User: How does a binder grip a site where greasy side chains sit among backbone groups that need hydrogen-bond partners? The target is a secretion system C-terminal sorting domain-containing protein from unclassified Ignavibacteria, and the binder is a helical miniprotein.

Target: MWIAAVLSVTTDVEDNINEIPSDYVLYQNYPNPFNPSTKIRYSIPQAAKVSIALYNVLGIKVASLVETEQPVGNYEIVLNGNNLASGVYFVRMNAGNYSVTKKIVLMK

Starting binder: MKKEEKREIVRKELKKRMKESMEKRIKKYREKGNKDYDGFLAALIAQMQIIAQDIYITYFDDDDEEDEEFMKEVAEKLIDEFFEEIEKELQ

Advisor: It has to cover nonpolar surface without stranding polar groups. At the start, binder helix 2 sets I45 against target F90 and T101, while its Q49 and Q53 hydrogen-bond to the backbone of a target loop. Helix 3 covers that loop's V57 and L58, and binder D80 forms a salt bridge with target K103. All structures and binding effects here are predictions, so experiments might disagree.

User: What does A52W/K72V do?

Advisor: This mutant ranks far worse than the start. Binder A52, on helix 2, only grazes target V57 and L58, while K72, on helix 3, rests against both. With both substitutions, the binder has no reliable placement. Tryptophan may be too bulky beside the loop, but the pair cannot show which change is responsible.

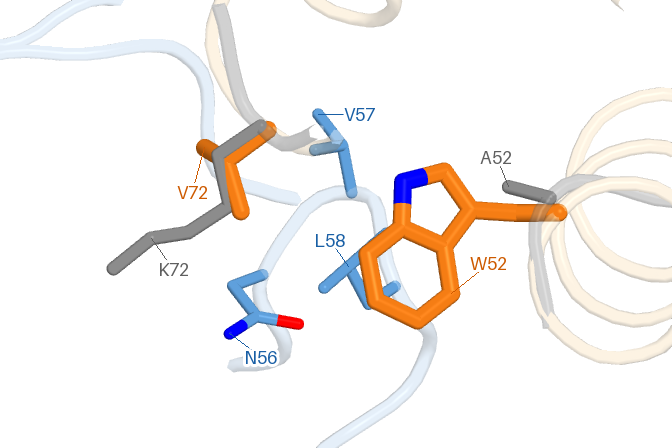
A52W/K72V is overlaid on the earlier pose, with old side chains gray, new ones orange, and target N56, V57 and L58 blue. Here and below, any dashes link polar atoms that lie close in one sampled model; the description keeps to bonds found in a majority of the models.

User: And I45D/Q49K, both on helix 2?

Advisor: The pair is predicted to weaken binding greatly. Binder I45 covers target F90 and T101, and Q49 bonds to the backbone of target N56 while touching G59 and F90. No dependable complex emerges for the mutant. Burying charges near an aromatic ring is probably costly, though either substitution could be the cause.

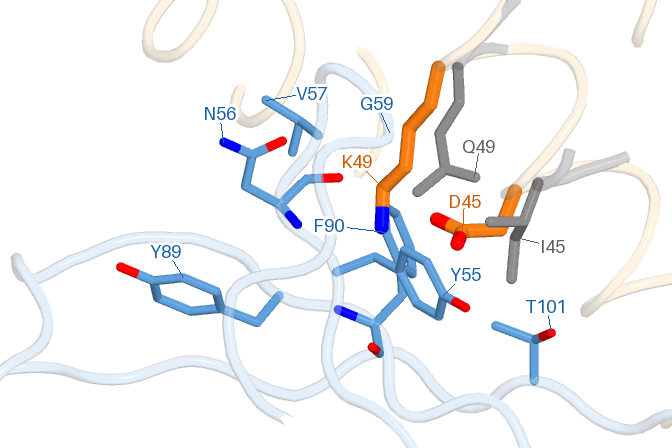
I45D/Q49K is overlaid on the earlier pose near target N56, G59, F90 and T101.

User: What about F83W, on helix 3?

Advisor: It ranks better and becomes the parent sequence, the one that following mutants are built on and compared with. Phenylalanine lies against target K103, whereas tryptophan reaches both K103 and F90. The larger ring plausibly covers more of the target's strands, outweighing a lost contact between binder I45 and target T101.

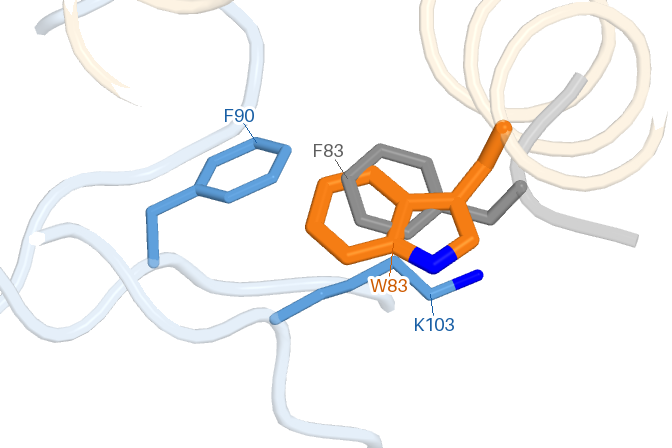
F83W is shown with target F90 and K103.

User: How does W83N compare?

Advisor: It scores far below the parent sequence, so W83 stays. The ring that spans target F90 and K103 is gone, and the binder's position becomes uncertain. A short polar amide is probably a poor match for an aromatic ring and the hydrocarbon stem of a lysine.

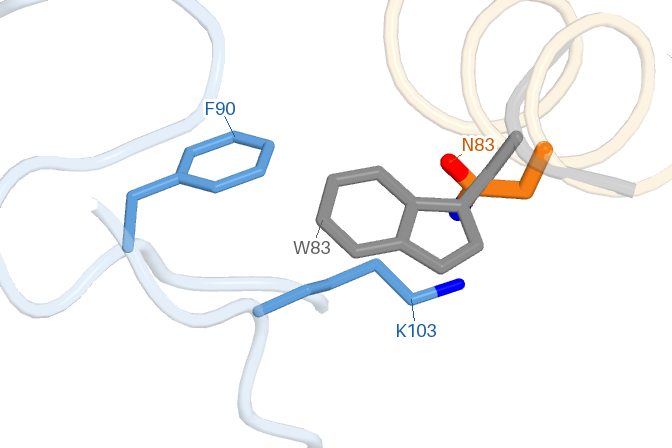
W83N is overlaid on the earlier pose beside target F90 and K103.

User: What happens with A42N, on helix 2?

Advisor: A42N is predicted to strengthen binding and is carried forward. Alanine simply touches target V100, while asparagine hydrogen-bonds to the backbone of target S99 and T101 and to the T101 side chain. An amide can both donate and accept, which likely suits this strand. Elsewhere, binder I45 regains target T101, and binder Q49 loses a hydrogen bond to target R92.

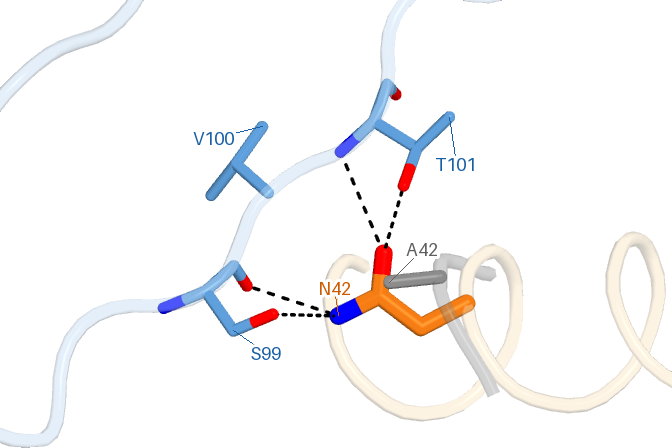
A42N appears with target S99, V100 and T101.

User: And A52Q?

Advisor: It is computed to be strongly unfavorable. Alanine sits just within reach of target V57 and L58, and glutamine leaves no trustworthy binding arrangement. Since the mutant containing tryptophan here also fares badly, this position may have room only for a small side chain.

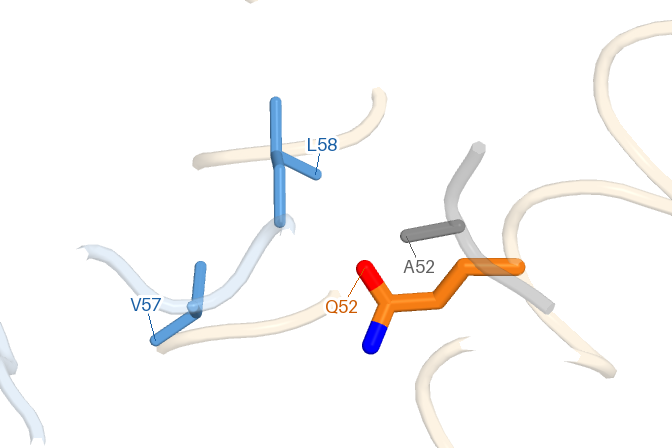
A52Q is drawn beside target V57 and L58.

User: What does N42M do?

Advisor: It is expected to reduce affinity sharply. Methionine touches target S99 but makes none of asparagine's hydrogen bonds to S99 and T101. Both alanine and methionine rank below asparagine, which suggests that polar pairing matters more here than nonpolar bulk.

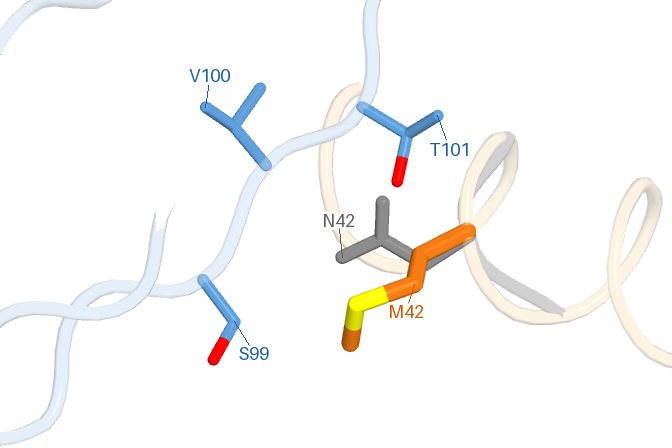
N42M is shown near target S99, V100 and T101.

User: On helix 3, how does E76L fare?

Advisor: This mutant ranks far worse. Glutamate lies against target V57, G87 and V88 and hydrogen-bonds to the V88 backbone. With leucine, the binder cannot be placed with confidence. Leucine's side chain cannot form that bond, so it may leave a backbone group without a partner.

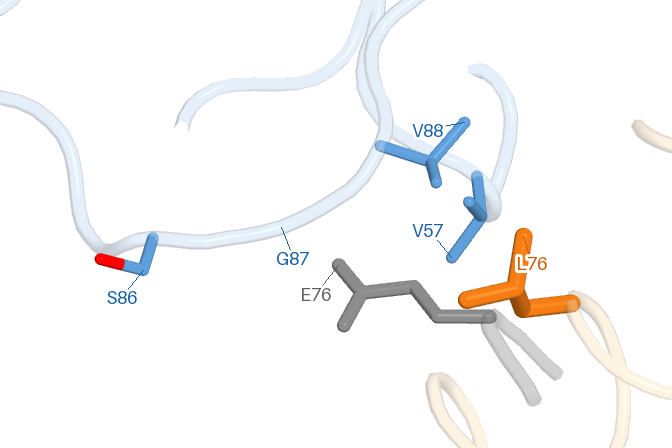
E76L appears among target V57, S86, G87 and V88.

User: And E76R?

Advisor: Arginine also scores far below the parent sequence. It keeps a contact with target V88 but loses V57, G87 and the backbone bond. Glutamate accepts hydrogen bonds whereas arginine donates them, so the likely problem is a mismatch in role, perhaps compounded by length.

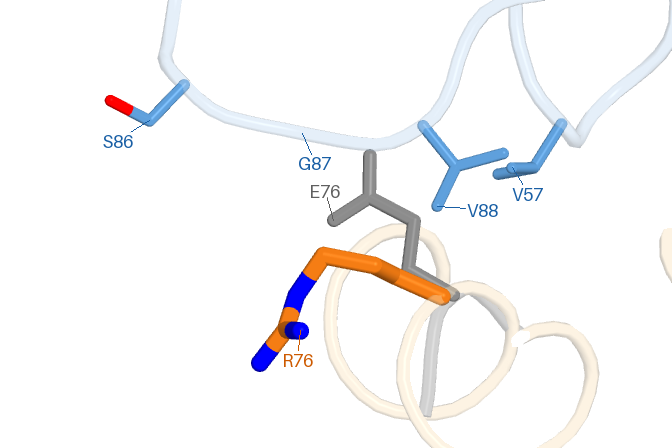
E76R is drawn with target V57, S86, G87 and V88.

User: What about E76F?

Advisor: It is predicted to weaken binding greatly, and E76 stays. The ring meets target G87 and V88 but misses V57 and makes no hydrogen bond. Target F90 also gains a contact with binder Q49 and loses one with binder W83. Apparently, covering this spot cannot replace bonding to its backbone.

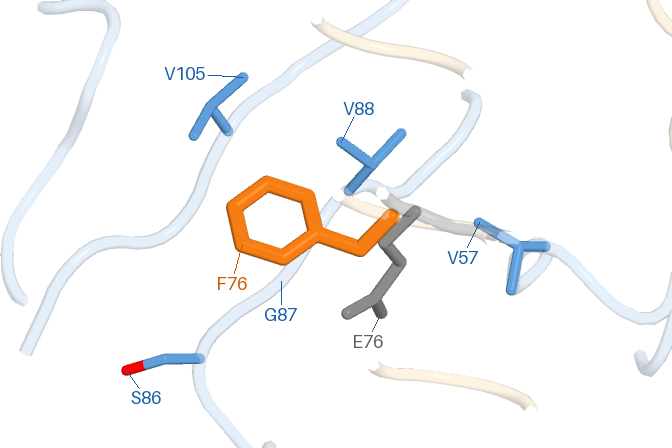
E76F is shown with target V57, G87, V88 and V105.

User: How does I79W, also on helix 3, turn out?

Advisor: It ranks worse. Isoleucine fits among target V57, F90 and K103. Tryptophan keeps V57 and F90 but loses K103, and binder W83 comes away from target F90. Two large rings a helical turn apart may compete for the same surface.

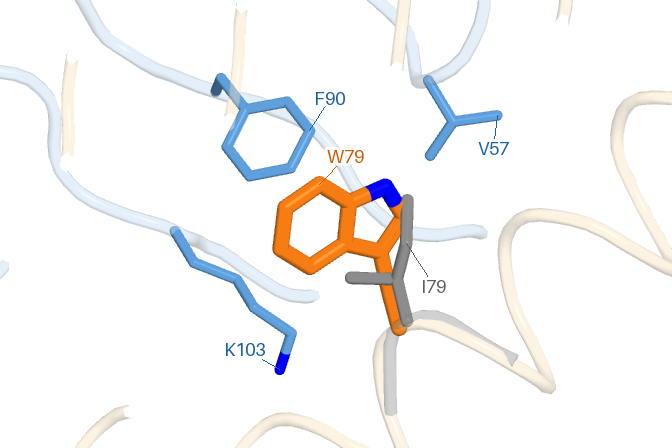
I79W appears beside target V57, F90 and K103.

User: What does E68P do?

Advisor: The ranking is essentially unchanged, and the substitution is not kept. Glutamate brushes target L58 and I60, and proline brushes only L58. Proline often disrupts helices, but this position lies early in helix 3 and at the interface's margin, which may explain the tolerance.

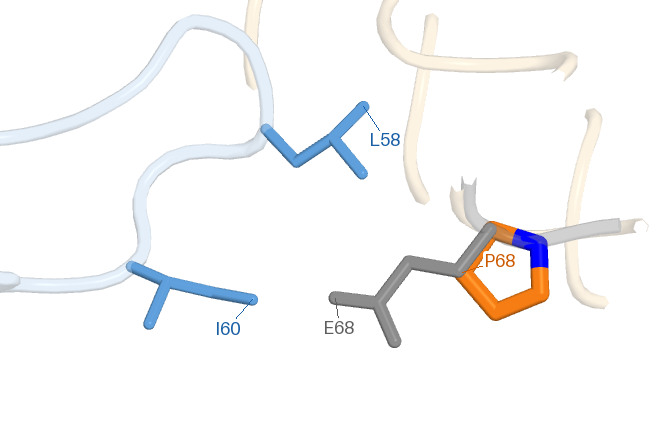
E68P is drawn near target L58 and I60.

User: Back on helix 2, what about I45H?

Advisor: A large loss of affinity is expected. Isoleucine rests on target F90 and T101, while histidine yields no credible docked structure. Together with the earlier mutant containing aspartate, this suggests that the spot disfavors polar groups, though the ring's shape could also matter.

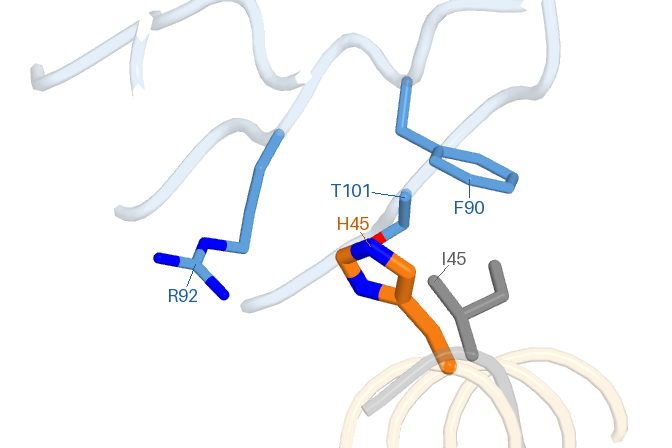
I45H is overlaid on the earlier pose with target F90, R92 and T101.

User: And I45V?

Advisor: Valine is computed to be favorable and joins W83 and N42 in the parent sequence. It touches target F90 and T101 just as isoleucine does, so the contacts do not explain the gain. Possibly the same branched, nonpolar chemistry fits more easily with one carbon fewer.

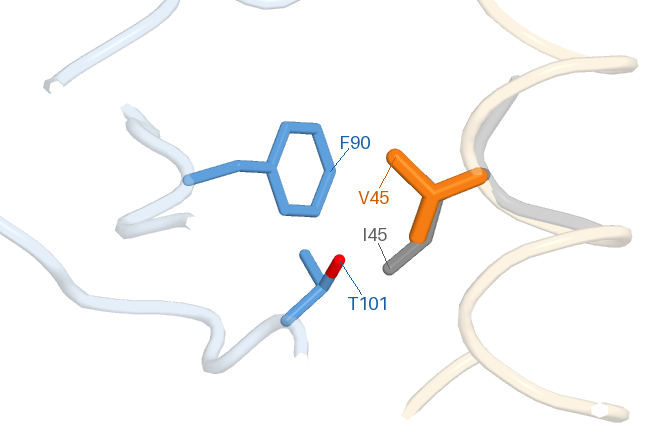
I45V is shown against target F90 and T101.

User: How does K72I compare?

Advisor: It scores about level with the parent sequence, which keeps K72. Both side chains lie against target V57 and L58, and binder Q49 picks up a contact with V57. Lysine probably contributes through its hydrocarbon stem, which isoleucine can mimic. That also hints that A52W is the larger problem in A52W/K72V.

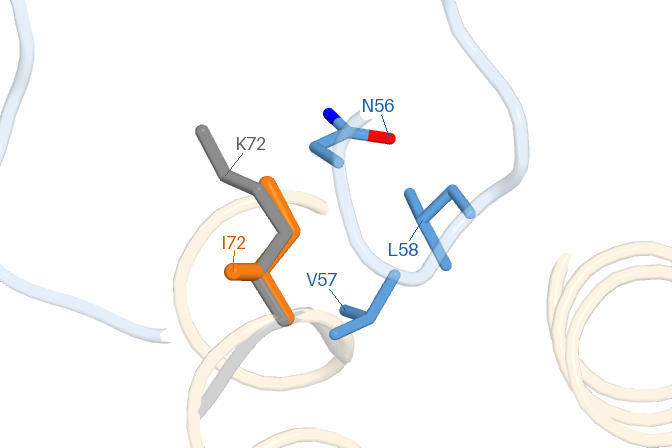
K72I appears with target N56, V57 and L58.

User: What about its helix 3 neighbor, with M71N?

Advisor: Predicted binding hardly changes, and M71 stays. In the current parent sequence, methionine only skims target L58, as does asparagine. Binder Q49 gains target V57, binder K72 and A75 lose it, and binder N42 loses a contact with target V100. These shifts seem either minor or mutually offsetting.

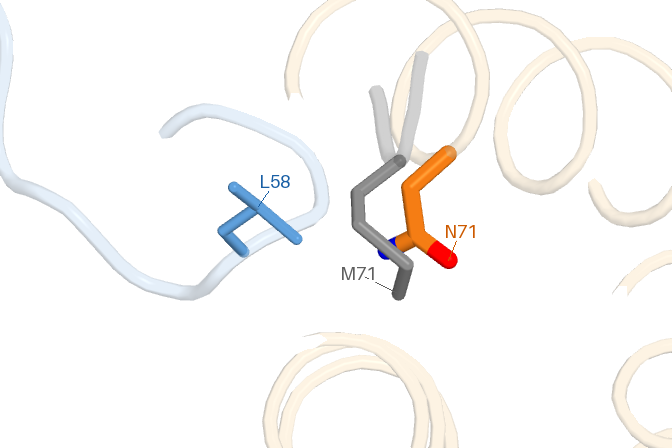
M71N is drawn beside target L58.

User: And E68Q?

Advisor: It is computed to be roughly neutral and is not adopted. Glutamate's faint contacts with target L58 and I60 become a faint contact with L58 alone. As with proline, removing the charge makes little difference, consistent with a peripheral position.

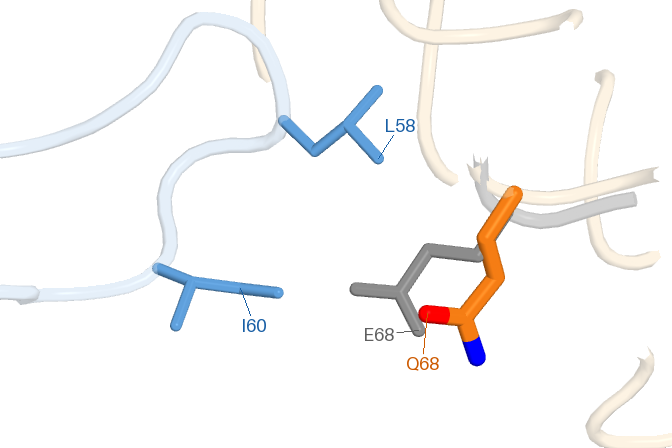
E68Q is shown near target L58 and I60.

User: What happens with K72D?

Advisor: It is expected to reduce affinity. Lysine lies along target V57 and L58, whereas aspartate scarcely reaches them or N56. Since isoleucine is tolerated, the loss of positive charge is an unlikely cause. More probably, aspartate offers too little hydrocarbon and brings a charge close to the greasy loop.

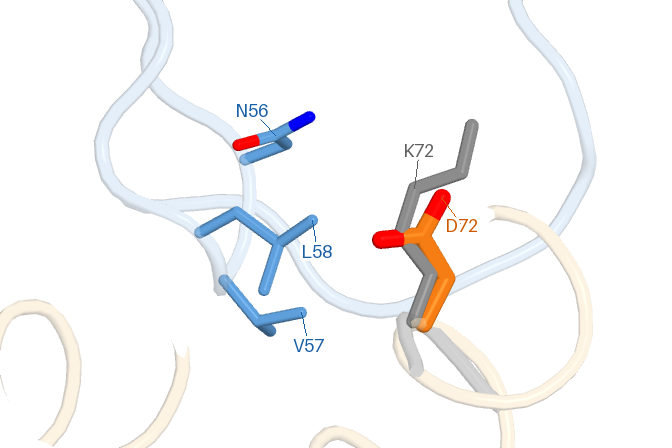
K72D appears near target N56, V57 and L58.

User: What does Q53R/E76S do?

Advisor: The pair is predicted to strengthen binding, and both substitutions are kept. On helix 2, arginine gives up glutamine's close contact and backbone bond with target L58, only grazing L58 and I60. On helix 3, serine loses target V57 but retains G87, V88 and the V88 backbone bond. Binder Q49 trades target L58 for V57 and F90, and binder N42 loses target V100.

Serine preserves the bond that leucine, arginine and phenylalanine do not supply, which may be why it is accommodated. Neither substitution appears alone, however, so neither can take the credit.

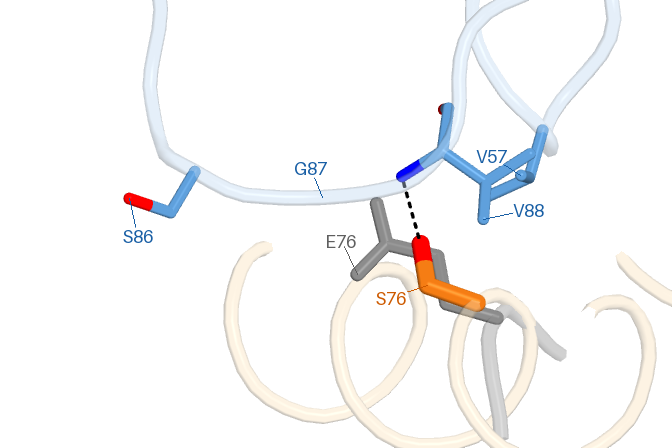
E76S is drawn with target V57, S86, G87 and V88.

User: Which design ranks best overall?

Advisor: The one carrying A42N/I45V/Q53R/E76S/F83W. It ranks far better than the start, and its interface is predicted with confidence.

Final binder: MKKEEKREIVRKELKKRMKESMEKRIKKYREKGNKDYDGFLNALVAQMQIIARDIYITYFDDDDEEDEEFMKEVASKLIDEFWEEIEKELQ

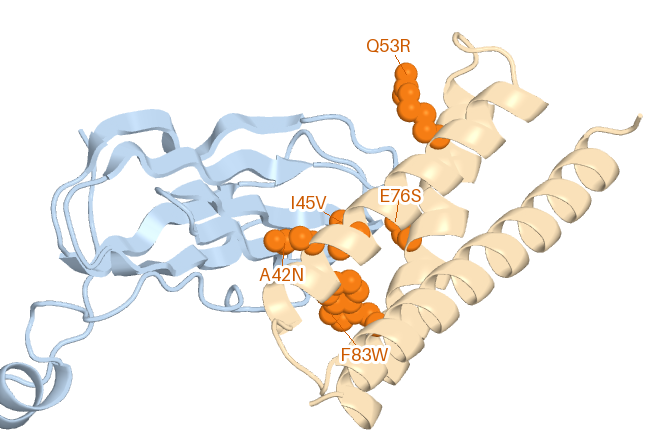
The whole final complex shows the target in pale blue and the binder in pale orange, with side chains that differ from the start as orange spheres.

User: So what does this target want from a binder?

Advisor: The predictions favor nonpolar cover over target F90 and the V57/L58 loop. On the binder, that means a compact branched side chain at 45, isoleucine over tryptophan at 79, a large aromatic ring at 83, and enough hydrocarbon at 72, from lysine or isoleucine.

They also favor polar side chains that pair with the target's backbone: binder N42 with target S99 and T101, binder Q49 with target N56, and serine or glutamate at binder 76 with target V88. The salt bridge from binder D80 to target K103 persists, though no substitution probes its worth. Binder positions 68 and 71 seem tolerant, and the separate effect of binder R53 is unknown.

The predictions argue against enlarging binder A52, putting histidine at 45, or introducing charges at 45 and 49 together. They also disfavor short polar side chains at 72 and 83, and any replacement at 42 or 76 that gives up hydrogen bonding to the target's backbone.